Designing a minibinder for a Brevundimonas BLUF domain-containing protein

Target sequence: MLQSAVFLTRSPSGFAQSARWPALIDMRRDQARSLGLAGVAASVDDVIIYAMEGSPGALDGFLQLLGASPCETAPMQAWRQTVQFRIHRVLALSHPLLRPDETAVLQRAIDPGHPRYADIPPLLGAAALHWAMMPYRTPLQATTRLIVS

Starting binder sequence: MKFDFNPNDYQLVINILVEAKYRSEENGISYEEAFKKQIEIRKKRGFSLSELKRILRKIINEIIKNYPPLKDFLEEVLKYVDKL

All structures and outcomes described here are computed predictions, and none comes from an experiment.

1. What is the verdict on I14E/Y67K: a help, a hindrance, or neither for binding? Prediction: A hindrance, so the starting design remains the template, the best binder so far. The binder's I14, in helix 1, lies against target I87 and L129. Its loop residue Y67 touches target E102, A126 and A127 and hydrogen-bonds to H130. The variant cannot be placed reliably, perhaps because both mutations bring charge to largely nonpolar surfaces.

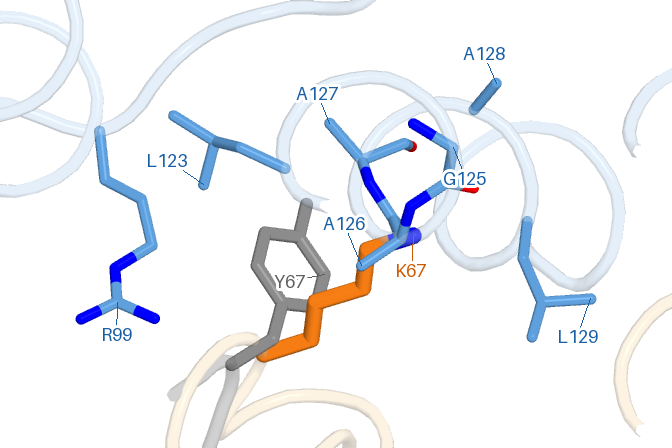
Y67K overlaid on the template's pose near target L123, A126 and A127, with the old side chain gray, the new one orange and target residues blue. Each close-up shows one of several predicted models, with close polar atoms joined by dashes; the text counts only contacts that most of the models share.

2. Does N8D/K21E strengthen binding to the target? Prediction: No, binding gets weaker. In the template's helix 1, N8 rests against target Q84 and K21 against target M133. The mutations add negative charge at both sites, but the variant's position is too uncertain to show which one matters.

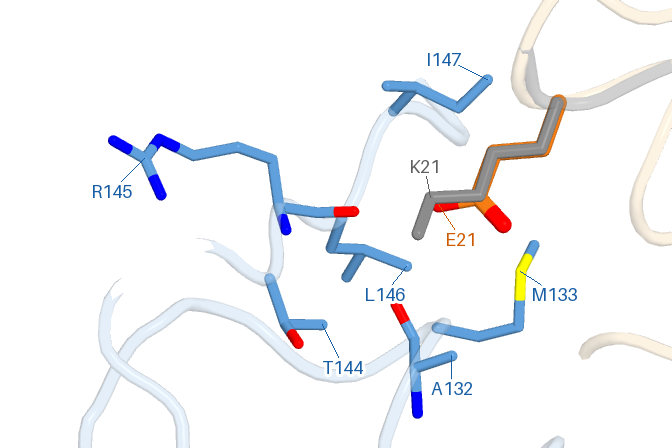
K21E overlaid on the template's pose, near target A132, M133 and R145.

3. N8Y/Y67K: keep or toss, binding-wise? Prediction: Toss; binding worsens. A bulky ring replaces the binder's small amide beside target Q84, and lysine again replaces the ring that meets target A126, A127 and H130. No dependable pose emerges. Y67K is shared with variant 1, which makes it a suspect, though it is never tested alone.

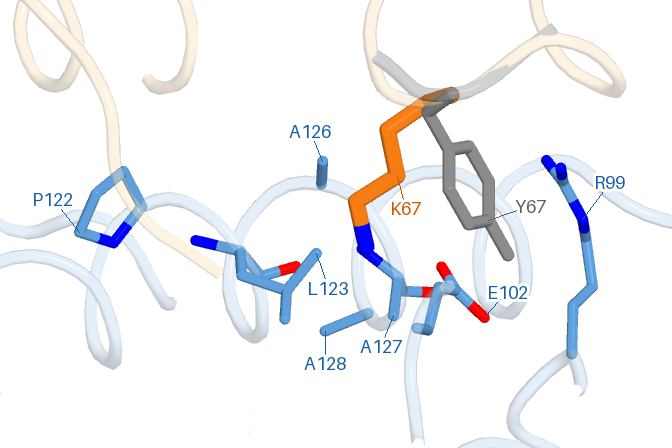
Y67K overlaid on the template's pose, near target E102, A126 and A127.

4. Relative to the template, would F3W/Q11N be expected to raise or lower binding? Prediction: Raise it greatly, and this becomes the template. In the binder's opening loop, F3 reaches only target P122, whereas the larger W3 also covers D119 and L123. In helix 1, the shorter N11 gives up Q11's contact with target V83, stays against F85 and I87, and gains a hydrogen bond to the F85 backbone. Binder E26 also forms a salt bridge with target R89. Broader ring contact and a well-placed amide may both contribute.

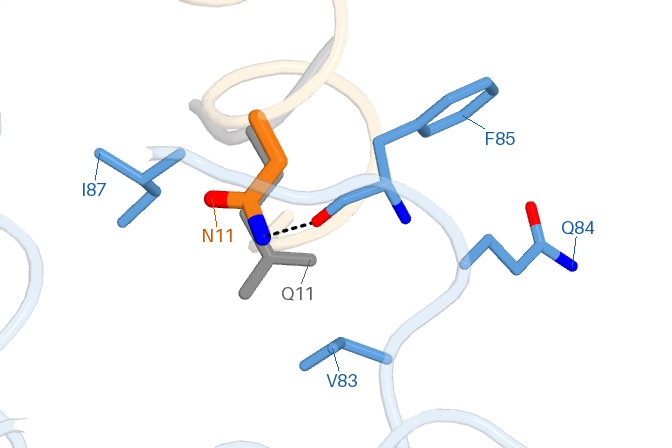
Q11N beside target V83, Q84, F85 and I87.

5. Is N11W/Y22V/P69W/L70S a help, a hindrance, or neither? Prediction: A major hindrance. Tryptophan removes the binder amide that bonds to the target's F85 backbone, and valine removes the ring lying against target R89. In binder helix 4, P69 beside target R99 and H130 becomes bulky, while L70, which covers target A126, L129 and H130, becomes small and polar. The variant has no trustworthy pose, and the blame cannot be divided.

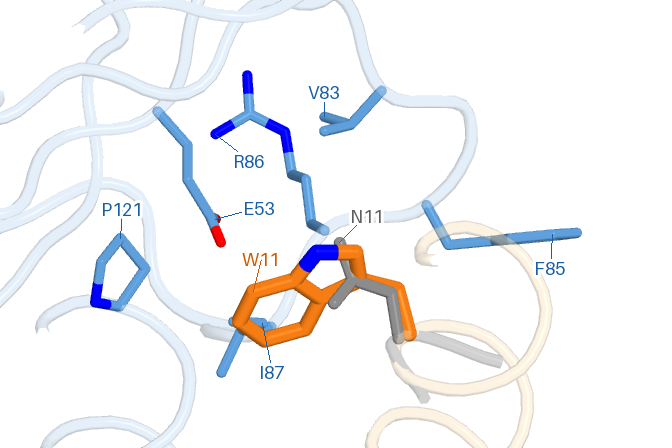
N11W overlaid on the template's pose, near target V83, F85 and I87.

6. Does M1D/Y10F strengthen binding? Prediction: Yes, it does, and both mutations join the template. The binder's first residue trades contact with target L123 for a glancing approach to R116 and D119. In helix 1, F10 keeps the ring against target I87 and P122 but loses tyrosine's hydrogen bonds to the backbone of P122 and A126. Those bonds appear dispensable, possibly because they barely repay the cost of stripping water from the hydroxyl. The contacts alone do not explain the gain.

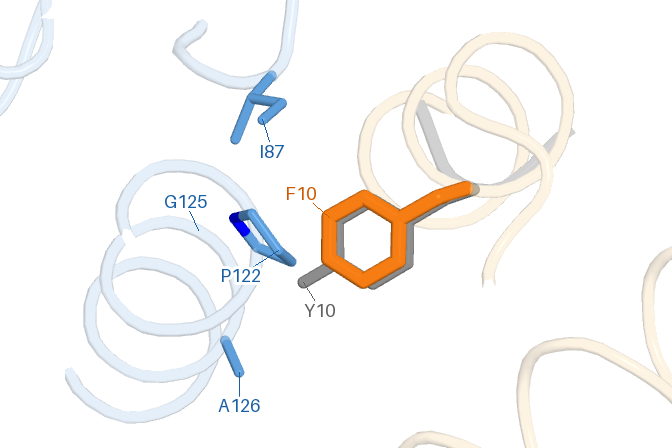
Y10F beside target I87, P122 and A126.

7. W3V/F73L: keep or toss? Prediction: Toss; binding worsens. The binder's W3 spreads over target D119, P122 and L123, while valine only grazes D119. In helix 4, L73 still meets target M133 as F73 does. Elsewhere, binder N8 loses its hold on target Q84 and binder E26 its salt bridge to target R89, although N15 and Y67 gain contacts with target F85 and H130, respectively. Losing the broad tryptophan surface is a plausible cause, but F73L may share in it.

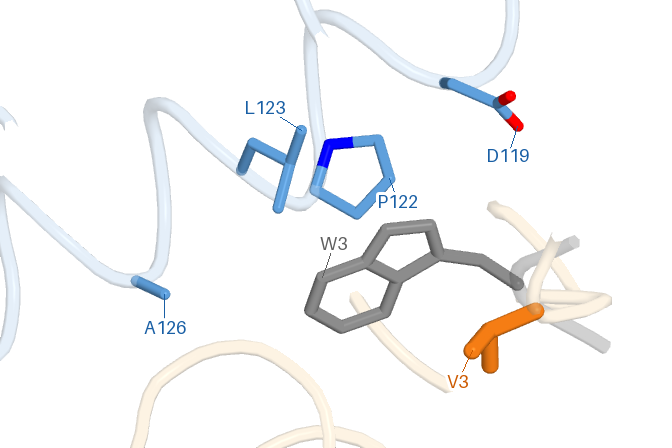
W3V beside target D119, P122 and L123.

8. Would Y22K/P69E be expected to raise or lower binding? Prediction: Lower it sharply. The binder's Y22 lies against target R89, where a lysine could be repelled. Glutamate at binder position 69 might seem to suit the neighboring target R99, but it removes a proline that may shape the start of helix 4. With no credible placement for the variant, both explanations remain inferences.

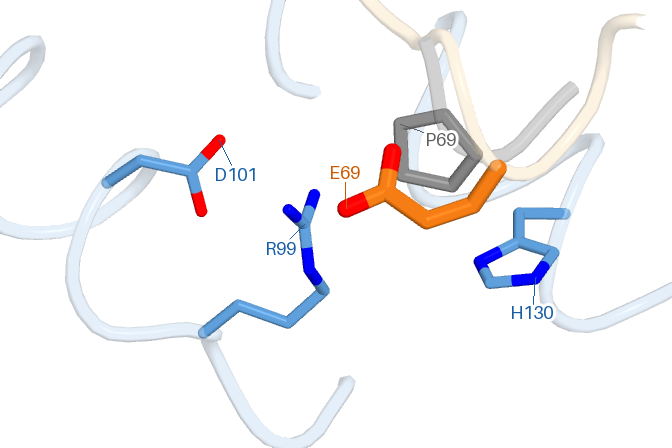
P69E overlaid on the template's pose, near target R99, D101 and H130.

9. What is the verdict on P7M/F47Y? Prediction: A help, and the pair is carried forward. In binder helix 1, P7 only brushes target Q81, whereas the longer, flexible methionine settles against target P122. The binder's loop residue 47 loosens its contact with target F85 on becoming tyrosine, and binder F10 slips off target I87. Extra nonpolar cover for P122 may outweigh these losses, though neither mutation is tested separately.

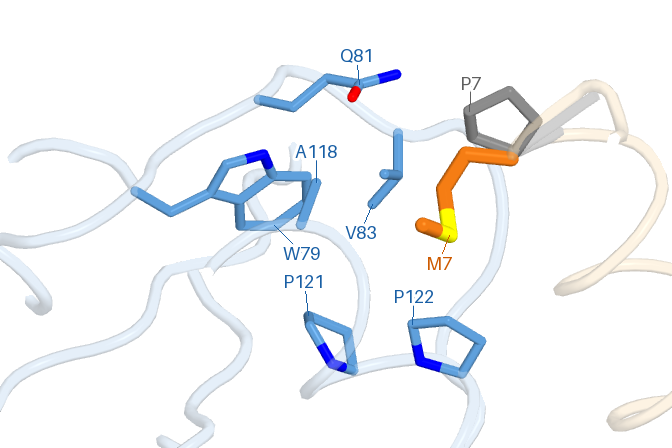
P7M among target W79, Q81, P121 and P122.

10. Does N15S/E25D strengthen binding? Prediction: No, binding gets weaker, and the template stands. N15, in binder helix 1, hydrogen-bonds to the backbone of target R86. Serine, probably too short to reach, only skims F85 and R86. Binder position 25 has no lasting target contact with either acid, so the lost bond is the likelier cause, although aspartate is also less favorable in a helix.

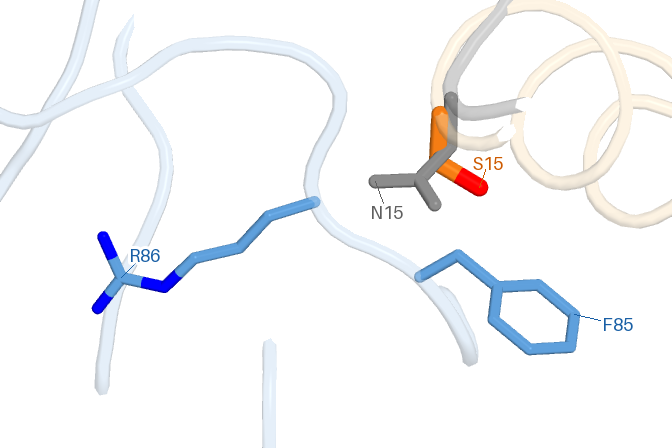
N15S beside target F85 and R86.

11. F5L/I14L: keep or toss? Prediction: Either; binding is about the same, and the template is left as it is. In the binder's opening loop, L5 loses the contact F5 makes with target P122. In helix 1, L14 meets target I87 and L129 just as I14 does. This suggests that the ring at position 5 is expendable and that position 14 accepts a similar hydrophobic side chain.

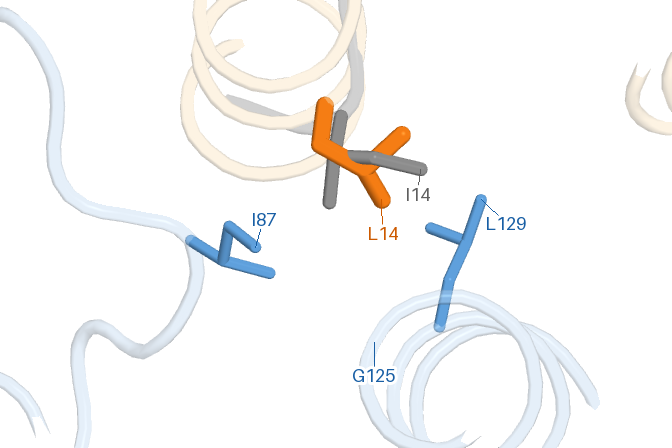
I14L beside target I87, G125 and L129.

12. Would L17M/Y67F be expected to raise or lower binding? Prediction: Lower it, by a wide margin. In binder helix 1, M17 keeps leucine's contact with target L129. F67 still touches target E102, L123, A126, A127 and H130, but without a hydroxyl it cannot hydrogen-bond to E102 and H130 as Y67 does. This hydroxyl seems to matter more than the one at binder position 10, though a cost from L17M cannot be excluded.

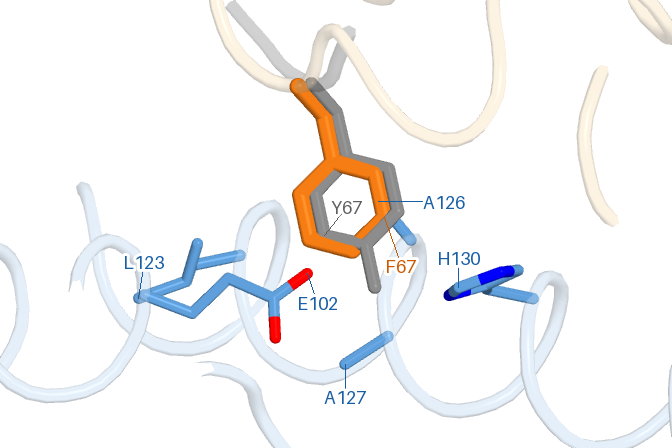
Y67F among target E102, L123, A126, A127 and H130.

13. Is F10I/P69A a help, a hindrance, or neither? Prediction: A serious hindrance. The binder's F10 offers a flat ring to target P122, a pairing that branched isoleucine may not reproduce. Alanine is smaller and less rigid than the binder's P69, which sits against target R99 and H130. The resulting complex is too uncertain to show which loss counts more.

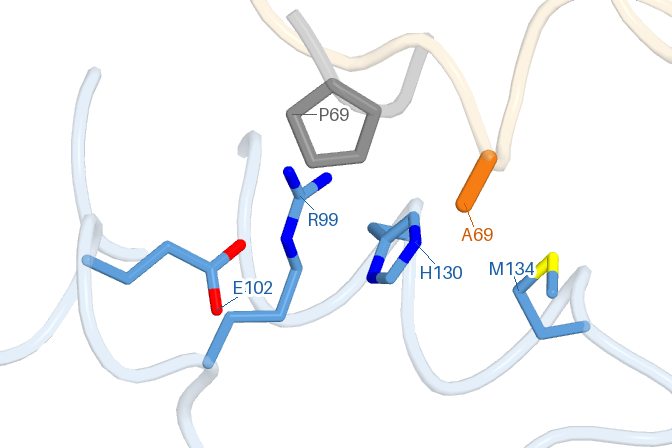
P69A overlaid on the template's pose, near target R99, E102 and H130.

14. Does K21R/Y22F/P69L/L70V strengthen binding? Prediction: No, binding gets much weaker. In the template, K21 touches target A132 and M133, Y22 touches R89, P69 touches R99 and H130, and L70 touches A126, L129 and H130. The mutations preserve charge and broadly preserve character, yet no convincing pose results. Exact shape may matter here, and this is another variant that loses the binder's P69 and fares badly.

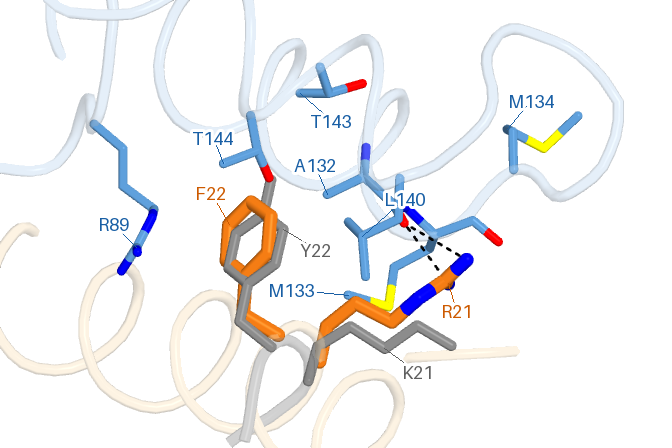
K21R and Y22F overlaid on the template's pose, near target R89, A132 and M133.

15. Y22Q/Y67M: keep or toss? Prediction: Toss; binding worsens greatly. Glutamine removes the binder's ring from target R89. Methionine at binder position 67 offers neither a ring for the surface around target A126 and A127 nor a hydroxyl for E102 and H130. The variant cannot be positioned with confidence, which fits a need for one or both tyrosines.

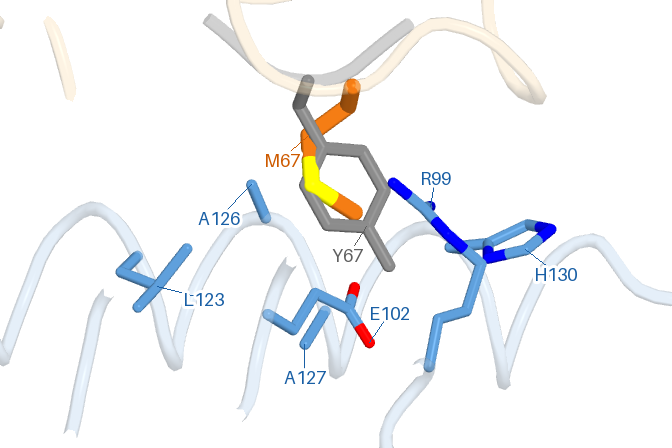
Y67M overlaid on the template's pose, near target E102, A126, A127 and H130.

16. Would F5V/R42Q/R45N/L56Q be expected to raise or lower binding? Prediction: Raise it, and all four mutations enter the template. Binder V5 loses the contact with target P122, and Q42 in helix 2 only just reaches target F85. Binder positions 45 in helix 2 and 56 in helix 3 have no persistent target contact before or after. Meanwhile, the backbone of binder W3 gains a hydrogen bond to target D119, and binder M7 gains contact with target Q81. The benefit may be indirect, through a settling of the opening loop or less positive charge near an arginine-rich target surface.

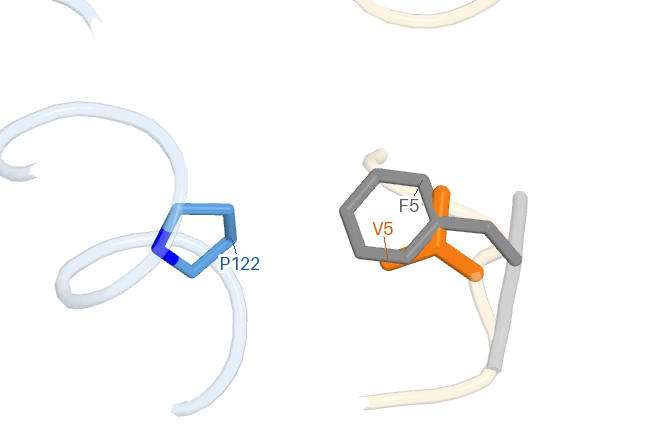
F5V near target P122.

17. What is the verdict on N8D/F73L? Prediction: A hindrance, so the template is unchanged. Binder D8 retains asparagine's contact and hydrogen bond with the target's Q84 backbone, and binder L73 still meets target M133. However, binder K21 loses contact with target A132, and binder P69 with target H130. The smaller residue at 73 may support this end of the interface less well, but N8D also appears in another weaker variant, so the cause stays open.

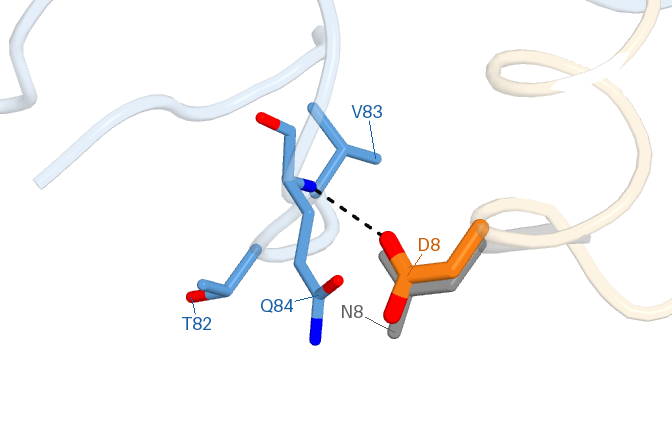
N8D beside target T82, V83 and Q84.

The best design overall is variant 16, which carries M1D/F3W/F5V/P7M/Y10F/Q11N/R42Q/R45N/F47Y/L56Q. Its interface is modelled with confidence, and it is predicted to bind far better than the starting design.

Final binder sequence: DKWDVNMNDFNLVINILVEAKYRSEENGISYEEAFKKQIEIQKKNGYSLSELKRIQRKIINEIIKNYPPLKDFLEEVLKYVDKL

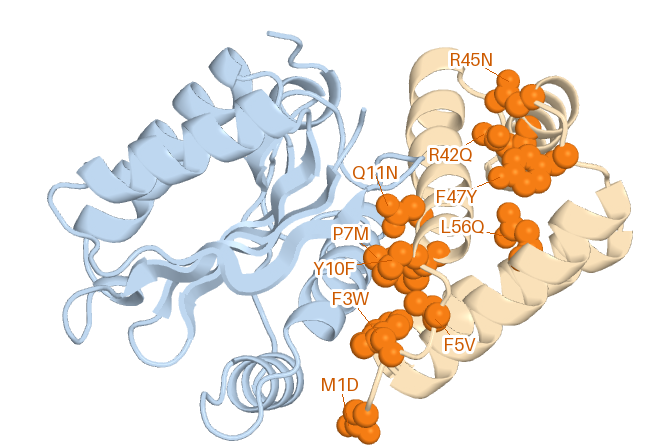
The whole final complex, with the target pale blue, the binder pale orange and side chains that differ from the start as orange spheres.

What does this target want from a binder? The predictions favor broad nonpolar cover around target P122 and L123, supplied by binder W3, M7 and F10. Along the target loop from Q84 to R86, they favor amides that reach the backbone, as binder N8, N11 and N15 do. Hydrophobic side chains at binder positions 14, 17, 70 and 73 suit target I87, L129 and M133. The predictions also favor retaining binder Y67, with its ring over target A126 and A127 and its hydroxyl toward E102 and H130, along with P69 beside target R99 and Y22 against target R89. At the edges of the final model, binder D1, E19 and E25 form salt bridges with target R108, R89 and R145, respectively.

The changes to avoid are shrinking binder W3, N15 or F73, replacing N8, Y22, P69 or Y67, and putting charge on the nonpolar patches. The binder's ring at position 5 and hydroxyl at position 10 appear unnecessary. Because every variant combines mutations, these preferences are inferred from patterns, and none is established for a single position.